Designing a minibinder for a peptidoglycan-binding domain-containing protein

The target is a peptidoglycan-binding domain-containing protein from Actinomycetes.

Target sequence: MLRMRKKRAGSLSRTCVGATALAATLMGVASAVAPSAGASVAQGSIMGAGWGSGVKDDFGDEGPLDSNSHRTSNATALWQLILRADGLYSAGIDCDYGPATTAATKEWQDVYGWASEDGYLTQDGSAGPKTFGTADFWLIDQGNNRDIVYRGSSHDVTFRRVNGVYQFSLNGAWRNASYTSASAC

Starting binder: MEPKLEIDQEEFEELKKRVKRGPPGRNLELEYRPTDDPDYDEVYVRDLDDPDATKEFKLKKEKK

This is the structural model for those sequences.
């Protein structure tokens, strides 16, 4: 159940108004750090932020992914697909956050840190909430709240957002971007 | 909580280098806008292929 609201004033009046199931709306405006009430890791998969906010804040509470955190997972494969879309990762999509994924992430943080909330990303090779949250800068909804493109500098990658859960396609099958399963690989 | 980031002149020069070098396939534009504010000018980085992809900065004016 997604509740996150994007804080961008300019696009607030989209015609797509989802159910505000939440519920229980907890708060007015969370410009603070808590981007999602059920932090995506705790829900087990990469999740979108919420109804009415579009896709540009979908990754704000994702990760960490690194060689010590959810190292072997479908979530790692989704991140590898982003790195490859940006031309920084040429190894296979193997669901494993190894040295190649770590090195590509450091380069990604160097190249794209300017787009982050802080204008800078530490080049630590860990895809934490700030690094992952920066990647949503290039997410584009294809007009149906389901088909989402990451517009990479080298090529595009299409994801799906189904009931809030991000999915990717690998080897002809759509997979949930699980933090706890590496079933895609 | 202020949504725009403050950067100084050294950070602005670094930003210009990163945007100018830009990854292949991204169509980025950096725009500097002088303002009447005594402390800040404005800087924007825009993806020309996605109108919703814009990053805004407040550039501190140098006080010499």
């Amino acid at each position: 159940m997604l509740r996150m609201r994007k804080k961008r004033a300019g696009s607030l009046s989209r015609t797509c108004v989802g159910a505000t199931a939440l519920a229980a709306t907890l708060m007015g405006v969370a410009s603070a750090v808590a981007p999602s009430a059920g932090a995506s890791v705790a829900q087990g998969s990469i999740m979108g932020a919420g109804w009415g906010s579009g896709v540009k804040d979908d990754f704000g509470d994702e990760g960490p992914l690194d060689s010590n955190s959810h190292r072997t997972s479908n979530a790692t494969a989704l991140w590898q697909l982003i790195l490859r879309a940006d031309g920084l990762y040429s190894a296979g999509i193997d669901c494993d956050y190894g040295p190649a994924t770590t090195a590509a992430t450091k380069e990604w943080q160097d190249v794209y840190g300017w787009a982050s909330e802080d204008g800078y990303l530490t080049q630590d090779g860990s895809a934490g909430p700030k690094t992952f949250g920066t990647a949503d800068f290039w997410l584009i909804d294809q007009g149906n709240n389901r088909d989402i493109v990451y517009r990479g500098s080298s090529h595009d990658v299409t994801f799906r957002r189904v009931n809030g859960v991000y999915q990717f396609s690998l080897n002809g099958a759509w997979r949930n971007a699980s933090y706890t399963s590496a079933s895609a690989c | 909580m202020e949504p725009k980031l403050e950067i100084d002149q050294e950070e602005f020069e670094e930003l210009k280098k990163r945007v100018k070098r830009g990854p292949p396939g991204r169509n980025l534009e950096l725009e500097y806008r002088p303002t009447d504010d005594p402390d800040y000018d404005e800087v924007y980085v825009r993806d020309l292929d996605d109108p919703d992809a814009t990053k805004e900065f407040k550039l501190k004016k140098e006080k010499k």

All structures and binding effects described here are computed predictions, not measurements.

Step 1. Do R26F, D50N and A53S give the binder better predicted affinity than the starting design has?

Result: No, predicted affinity is much poorer. In the starting binder, loop residue R26 forms a salt bridge with target D86, hydrogen bonds to target Y112 and Y150, and lies against target W138. Phenylalanine offers neither the charge nor those hydrogen bonds. D50N also removes the charge that pairs with target K56. The variant cannot be placed reliably, so these explanations are inferences.

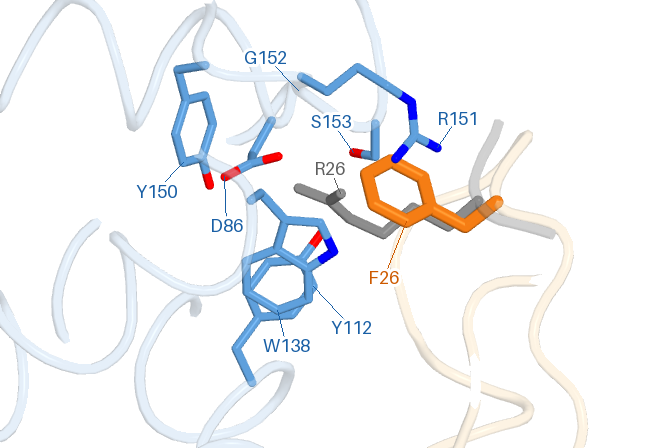
R26F, overlaid on the earlier pose, with the old side chain gray, the new one orange, and target residues including D86, Y112 and W138 blue. Each close-up shows one of several predicted models, with close polar atoms joined by dashes; the discussion ignores those that don't recur across predictions.

Step 2. Do L15V, A53G and K55F undermine the starting design's predicted binding?

Result: Yes, they weaken it in the model. Originally, the binder's helix residue L15 rests on target W114, while its strand residues A53 and K55 meet target F137. Valine and glycine may leave these rings less covered, and phenylalanine may fit poorly where a flexible lysine lay, but there is no dependable pose to check.

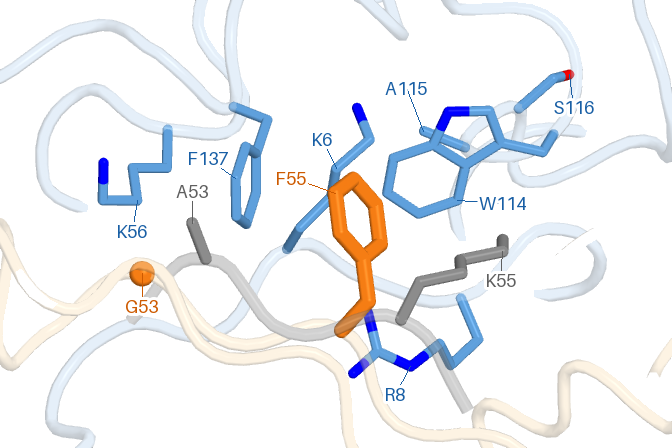
K55F and A53G near target W114, A115, S116 and F137.

Step 3. True or false: with P24L, G25R and A53I, the binder is expected to bind less well than the starting design.

Result: True, it is expected to bind far less well. Binder P24 and G25 only graze target S153, but proline and glycine may shape the loop that presents binder R26. Isoleucine could also crowd target F137. The variant's own contacts are uncertain.

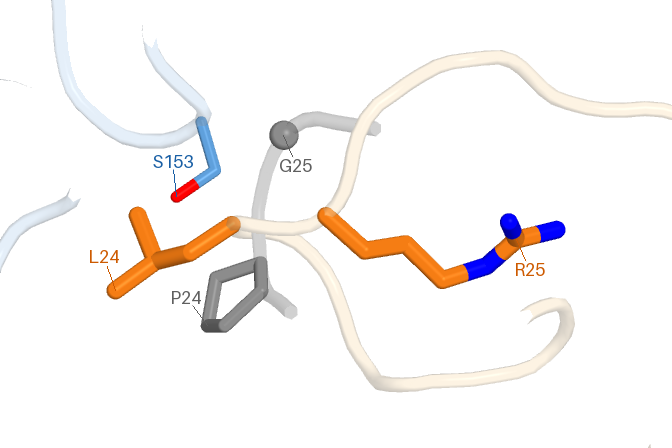
G25R and P24L beside target S153.

Step 4. Do D49S, A53G and E56Y improve on the starting design's computed affinity?

Result: No, computed affinity is poorer. Serine cannot keep the salt bridge from binder loop residue D49 to target R151, and glycine lacks the methyl group that touches target F137. Binder E56 has no lasting contact to lose. Either loss could matter, though the model settles on no clear pose.

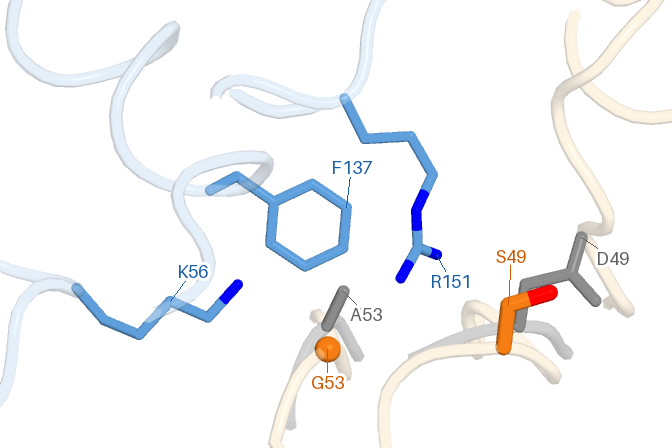
D49S and A53G with target K56, F137 and R151.

Step 5. Do G22L, G25K and K55R undermine what the starting design is predicted to do well?

Result: No, they build on it, with a large predicted gain. Two loop glycines that offered little contact acquire side chains: L22 rests against target Y112, and K25 forms a salt bridge with target D156, hydrogen bonds to the backbone of target G152 and lies along target S153 and H155. On the binder's strand, R55 pairs with target E117, and its backbone partner is target A115 instead of S116.

The added contacts plausibly outweigh placing K25 near the like charge of target R151. The pose also shifts, and no edit can be credited alone. All three carry forward in the best design so far.

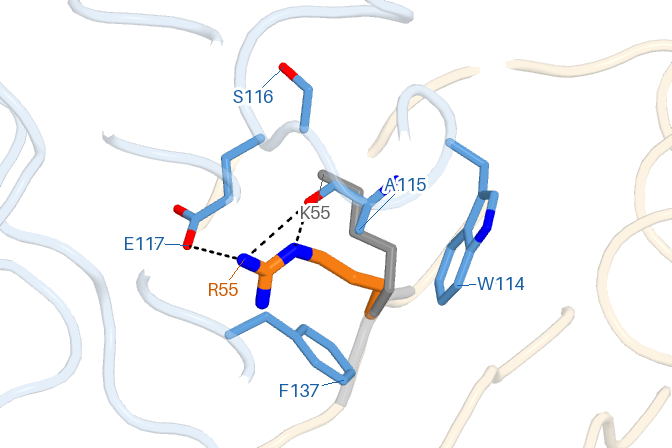
K55R near target A115, E117 and F137, with the old binder overlaid on the new pose.

Step 6. True or false: with R26V, R33M and A53V, predicted binding falls short of the best design so far.

Result: True, by a wide margin. Short, nonpolar valine cannot reproduce the bonds from binder R26 to target D86, Y112 and Y150. That seems a likelier cause than replacing binder R33, which has no regular target partner, although the pose is unresolved and A53V may contribute.

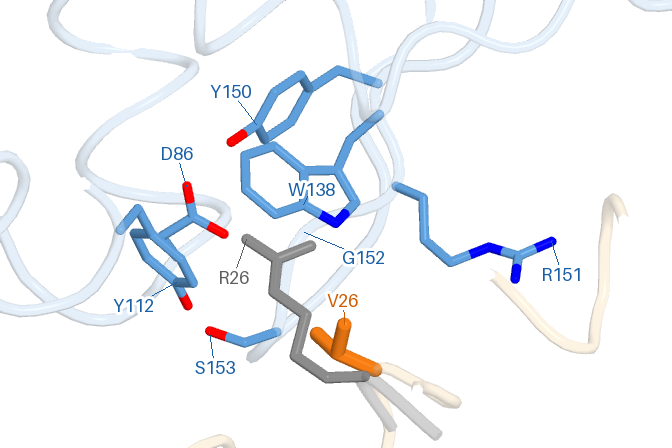
R26V among target D86, Y112, W138 and Y150.

Step 7. Do E2Y, P3Y and R26Y give better modelled affinity than the best design so far has?

Result: No, modelled affinity is much poorer. Binder Y26 still lies against target Y112 and W138 and even hydrogen bonds to target D86. However, the salt bridge and the hydrogen bonds to both target tyrosines are gone, suggesting that filling this site is not enough. Binder Y2 and Y3 hardly engage the target.

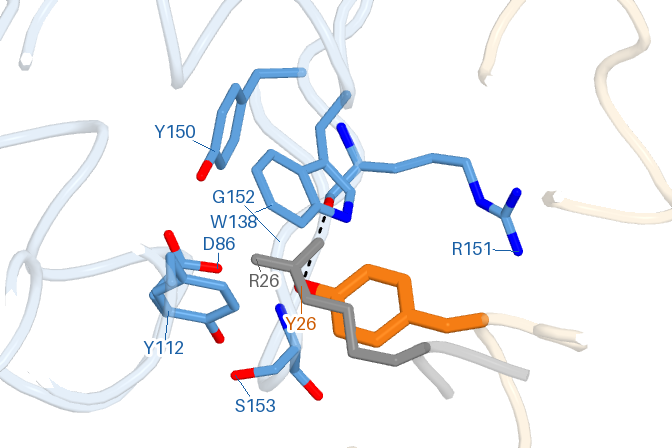
R26Y with target D86, Y112, W138 and Y150.

Step 8. Do L15F, K16F and T54M undermine the predicted binding of the best design so far?

Result: Yes, the predicted loss is large. On the binder's helix, F15 keeps the contact with target W114, and F16 gains contacts with target L2 and M4. Binder M54, like the threonine before it, only brushes target F137. The pose shifts and binder L5 leaves target Y120, but the contacts do not explain so large a drop.

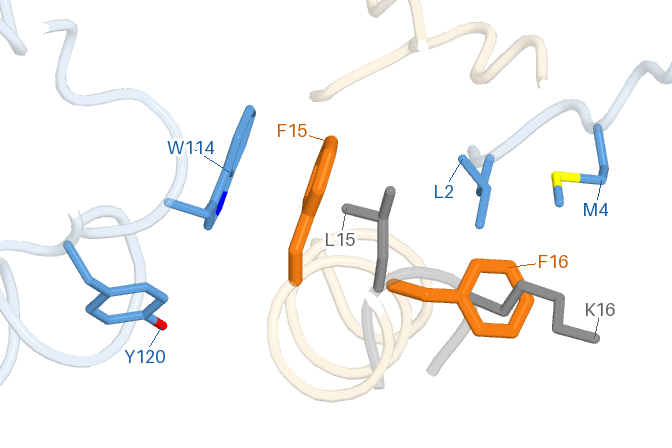
K16F and L15F with target L2, M4, W114 and Y120.

Step 9. True or false: with P3I, R26I and E31Q, the binder no longer matches the best design so far in computed binding.

Result: True, computed binding is far weaker. Binder I26 touches only target R151 and S153, giving up arginine's polar bonds and its packing against target Y112 and W138. Binder positions 3 and 31 make little or no contact before or after, so R26I is the likeliest cause.

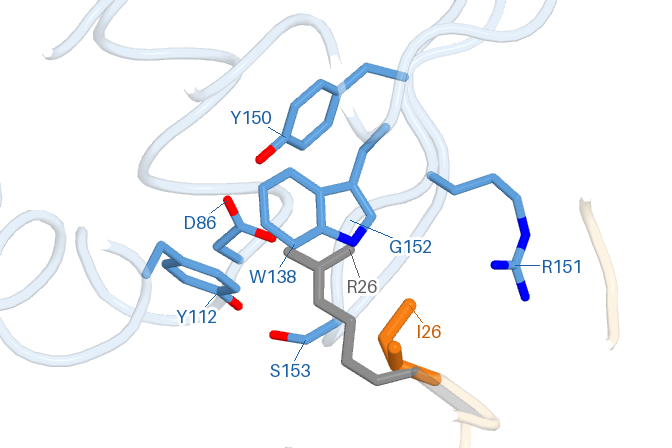
R26I with target D86, Y112, R151 and S153.

Step 10. Do L22I, E31Y and R55N raise predicted affinity above that of the best design so far?

Result: No, predicted affinity drops sharply. Binder N55 hydrogen bonds to the target backbone at W114 and S116, but loses arginine's salt bridge to target E117 and its packing on target A115 and F137. A long, positive side chain may suit this spot better. Binder I22 touches more of the target, adding V111 and W114, without rescuing the variant, and binder Y31 finds no steady partner.

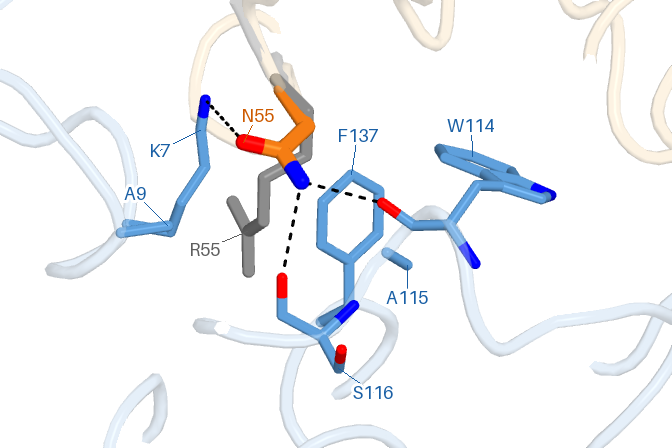
R55N near target W114, S116 and F137, with the old binder overlaid on the new pose.

Step 11. Do L28E, D47P and F57H undercut what the best design so far does well in the model?

Result: Yes, severely. Binder strand residues L28 and F57 both press against target W114, and charged or more polar replacements probably suit that ring less well. Proline at binder position 47 may also distort its strand. Without a trustworthy pose, these remain possibilities.

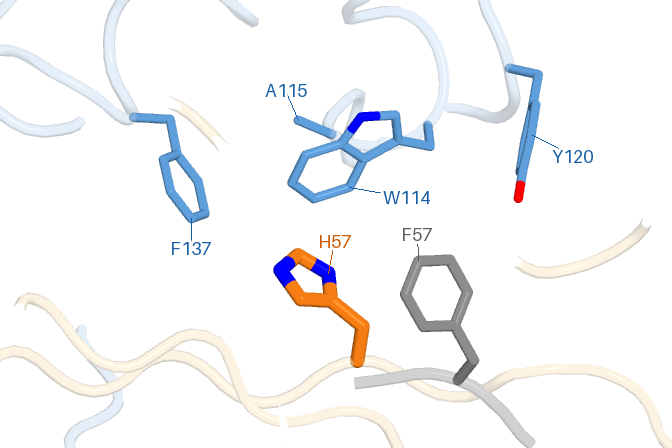
F57H, overlaid on the earlier pose, near target W114, Y120 and F137.

Step 12. True or false: with R26I, R46I and R55W, the binder is predicted to bind less well than the best design so far.

Result: True, predicted binding is far poorer. Binder R46 has no stable target contact, but the other two edits remove the charges that pair with target D86 and E117. Losing both may account for the outcome, though no reliable complex emerges.

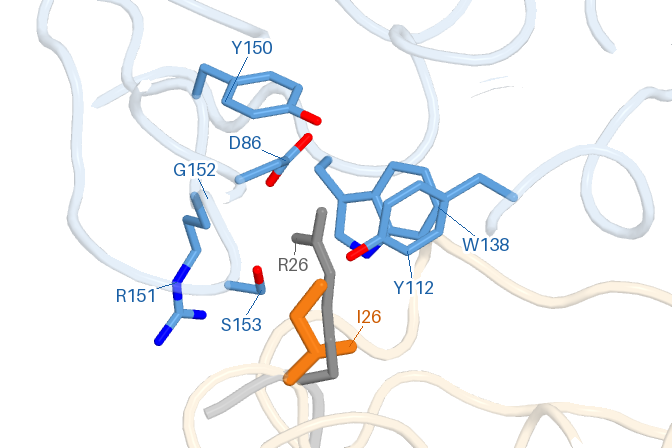
R26I, overlaid on the earlier pose, among target D86, Y112 and W138.

Step 13. Do E2M, K20E and L28Y give better expected affinity than the best design so far has?

Result: No, expected affinity is much lower. Binder Y28 keeps target W114, reaches target F137 and hydrogen bonds to target W138. Yet the pose moves, and binder R26 loses its hydrogen bond to target Y112. The larger ring may disturb that neighboring site, but this is at most a partial explanation. Binder positions 2 and 20 remain without steady contacts.

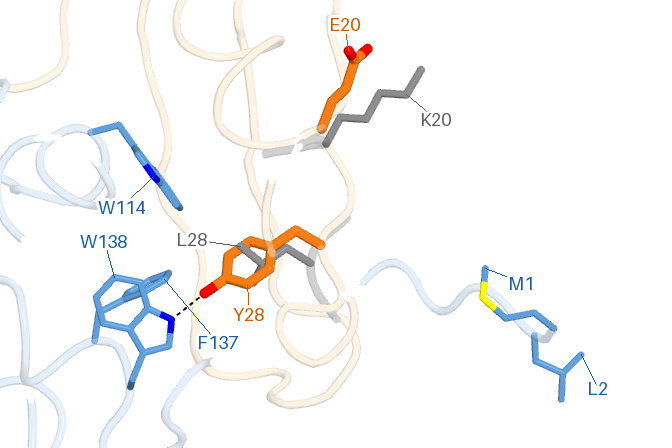
L28Y and K20E with target L2, W114, F137 and W138.

Step 14. Do K20L, K25N and R26Y undermine the modelled binding of the best design so far?

Result: Yes, modelled binding suffers greatly. The binder's loop loses the positive charges that meet target D156 and D86, which probably matters more than the change at helix position 20, where there is no steady contact. Where this variant sits is uncertain.

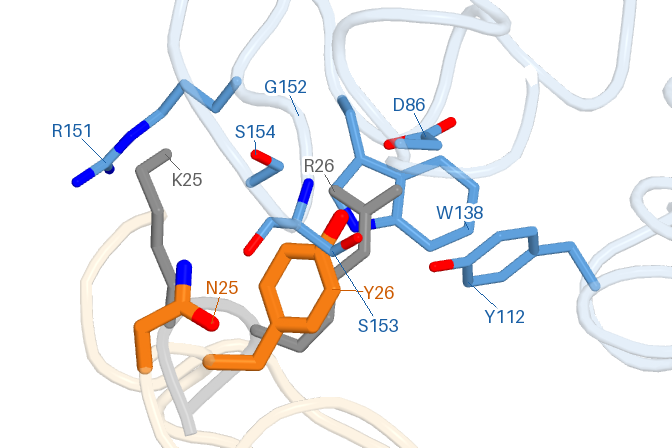
R26Y and K25N, overlaid on the earlier pose, near target D86, Y112 and S153.

Step 15. True or false: with P3D, R18K and T35S, predicted binding is no longer as good as in the best design so far.

Result: False, the binder is now predicted to bind better. On its helix, K18 keeps arginine's salt bridge and backbone hydrogen bond to target D110, though not the packing. Binder D3 and S35 make no lasting contact. The pose shifts and binder R55 gains contact with target W114, which may help, but the contacts do not clearly explain the gain. All three edits carry forward.

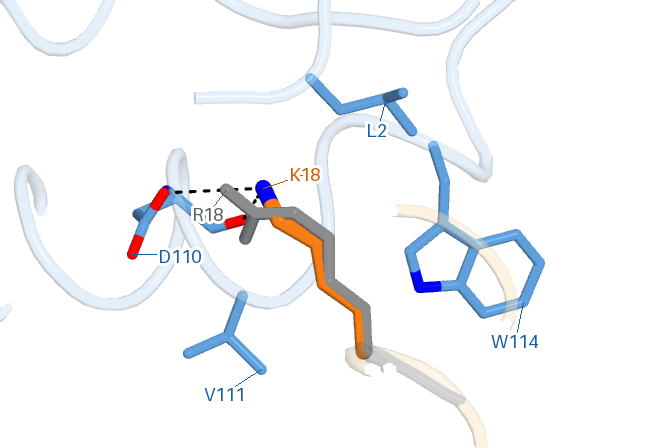
R18K near target D110, V111 and W114, with the old binder overlaid on the new pose.

Step 16. Do K4E, F12Y and D52E give better computed affinity than the best design so far has?

Result: No, computed affinity is about equal. Binder positions 4 and 12 have no steady target partner before or after. The longer E52 settles against target K56, while binder R55 loses contact with target W114, and these small changes may offset each other. The edits are not kept.

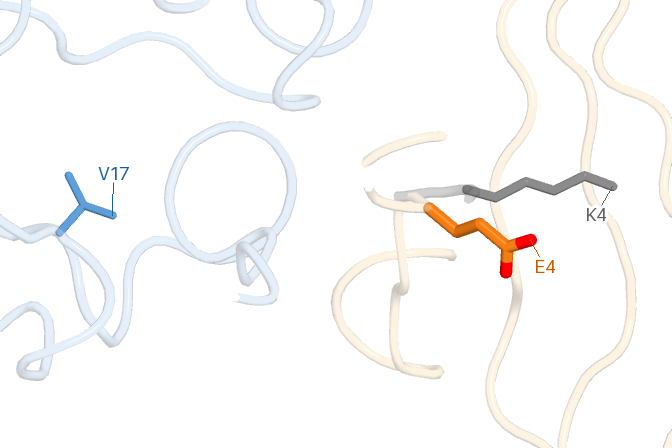
K4E with target V17.

Step 17. Do D3N, E6S and A53H undermine what the best design so far is predicted to do well?

Result: Yes, predicted binding is weaker. E6S removes a salt bridge from the binder's loop to target K7. Binder H53 keeps target F137 and adds target K56, but may fit less comfortably than alanine, and binder N3 only skims target E117. The lost charge pair is a plausible cause, though it is not isolated.

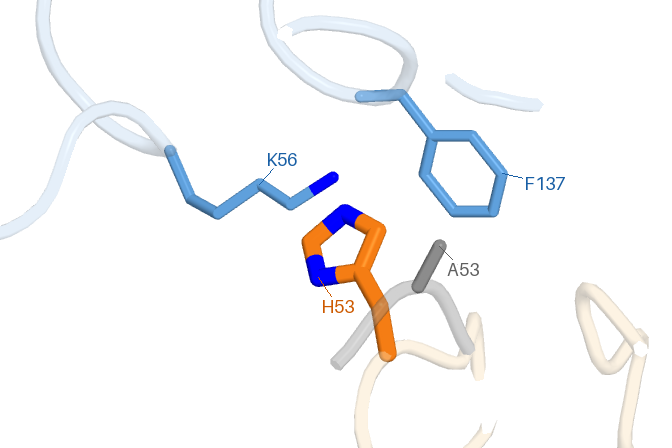
A53H beside target K56 and F137.

The best design overall comes from step 15 and is predicted to bind far better than the start. It carries P3D, R18K, G22L, G25K, T35S and K55R, and its interface is modelled with confidence.

Final binder: MEDKLEIDQEEFEELKKKVKRLPPKRNLELEYRPSDDPDYDEVYVRDLDDPDATREFKLKKEKK

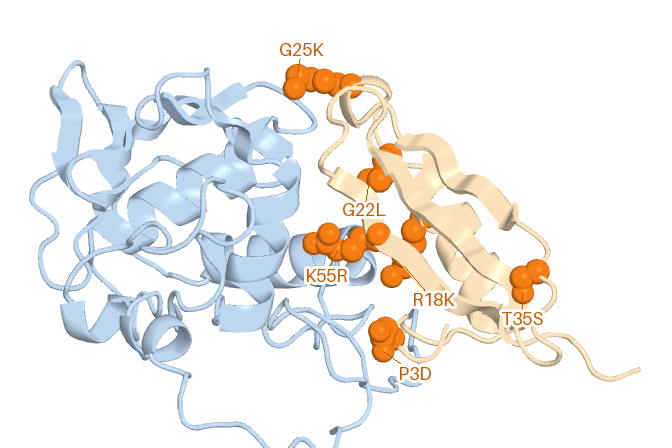
The final complex, with the target pale blue, the binder pale orange and side chains that differ from the start shown as orange spheres.

The predictions favor a positive binder loop, with R26 reaching target D86, Y112 and Y150, K25 pairing with target D156, and a nearby nonpolar L22 covering target Y112. They also favor aliphatic binder residues L15, L28 and V45 around target W114, with a small A53 and a long, positive R55 against target F137. Complementary charges complete the interface: binder K18 meets target D110, binder D47 and D49 meet target R151, binder D50 meets target K56, and binder E6 meets target K7.

The predictions argue most strongly against replacing binder R26, since every variant lacking it fares far worse. Variants that alter binder A53, swap the leucines facing target W114 or remove a paired charge also lose ground, even when they add contacts. Because the edits always come in groups, each preference for a single position remains an inference.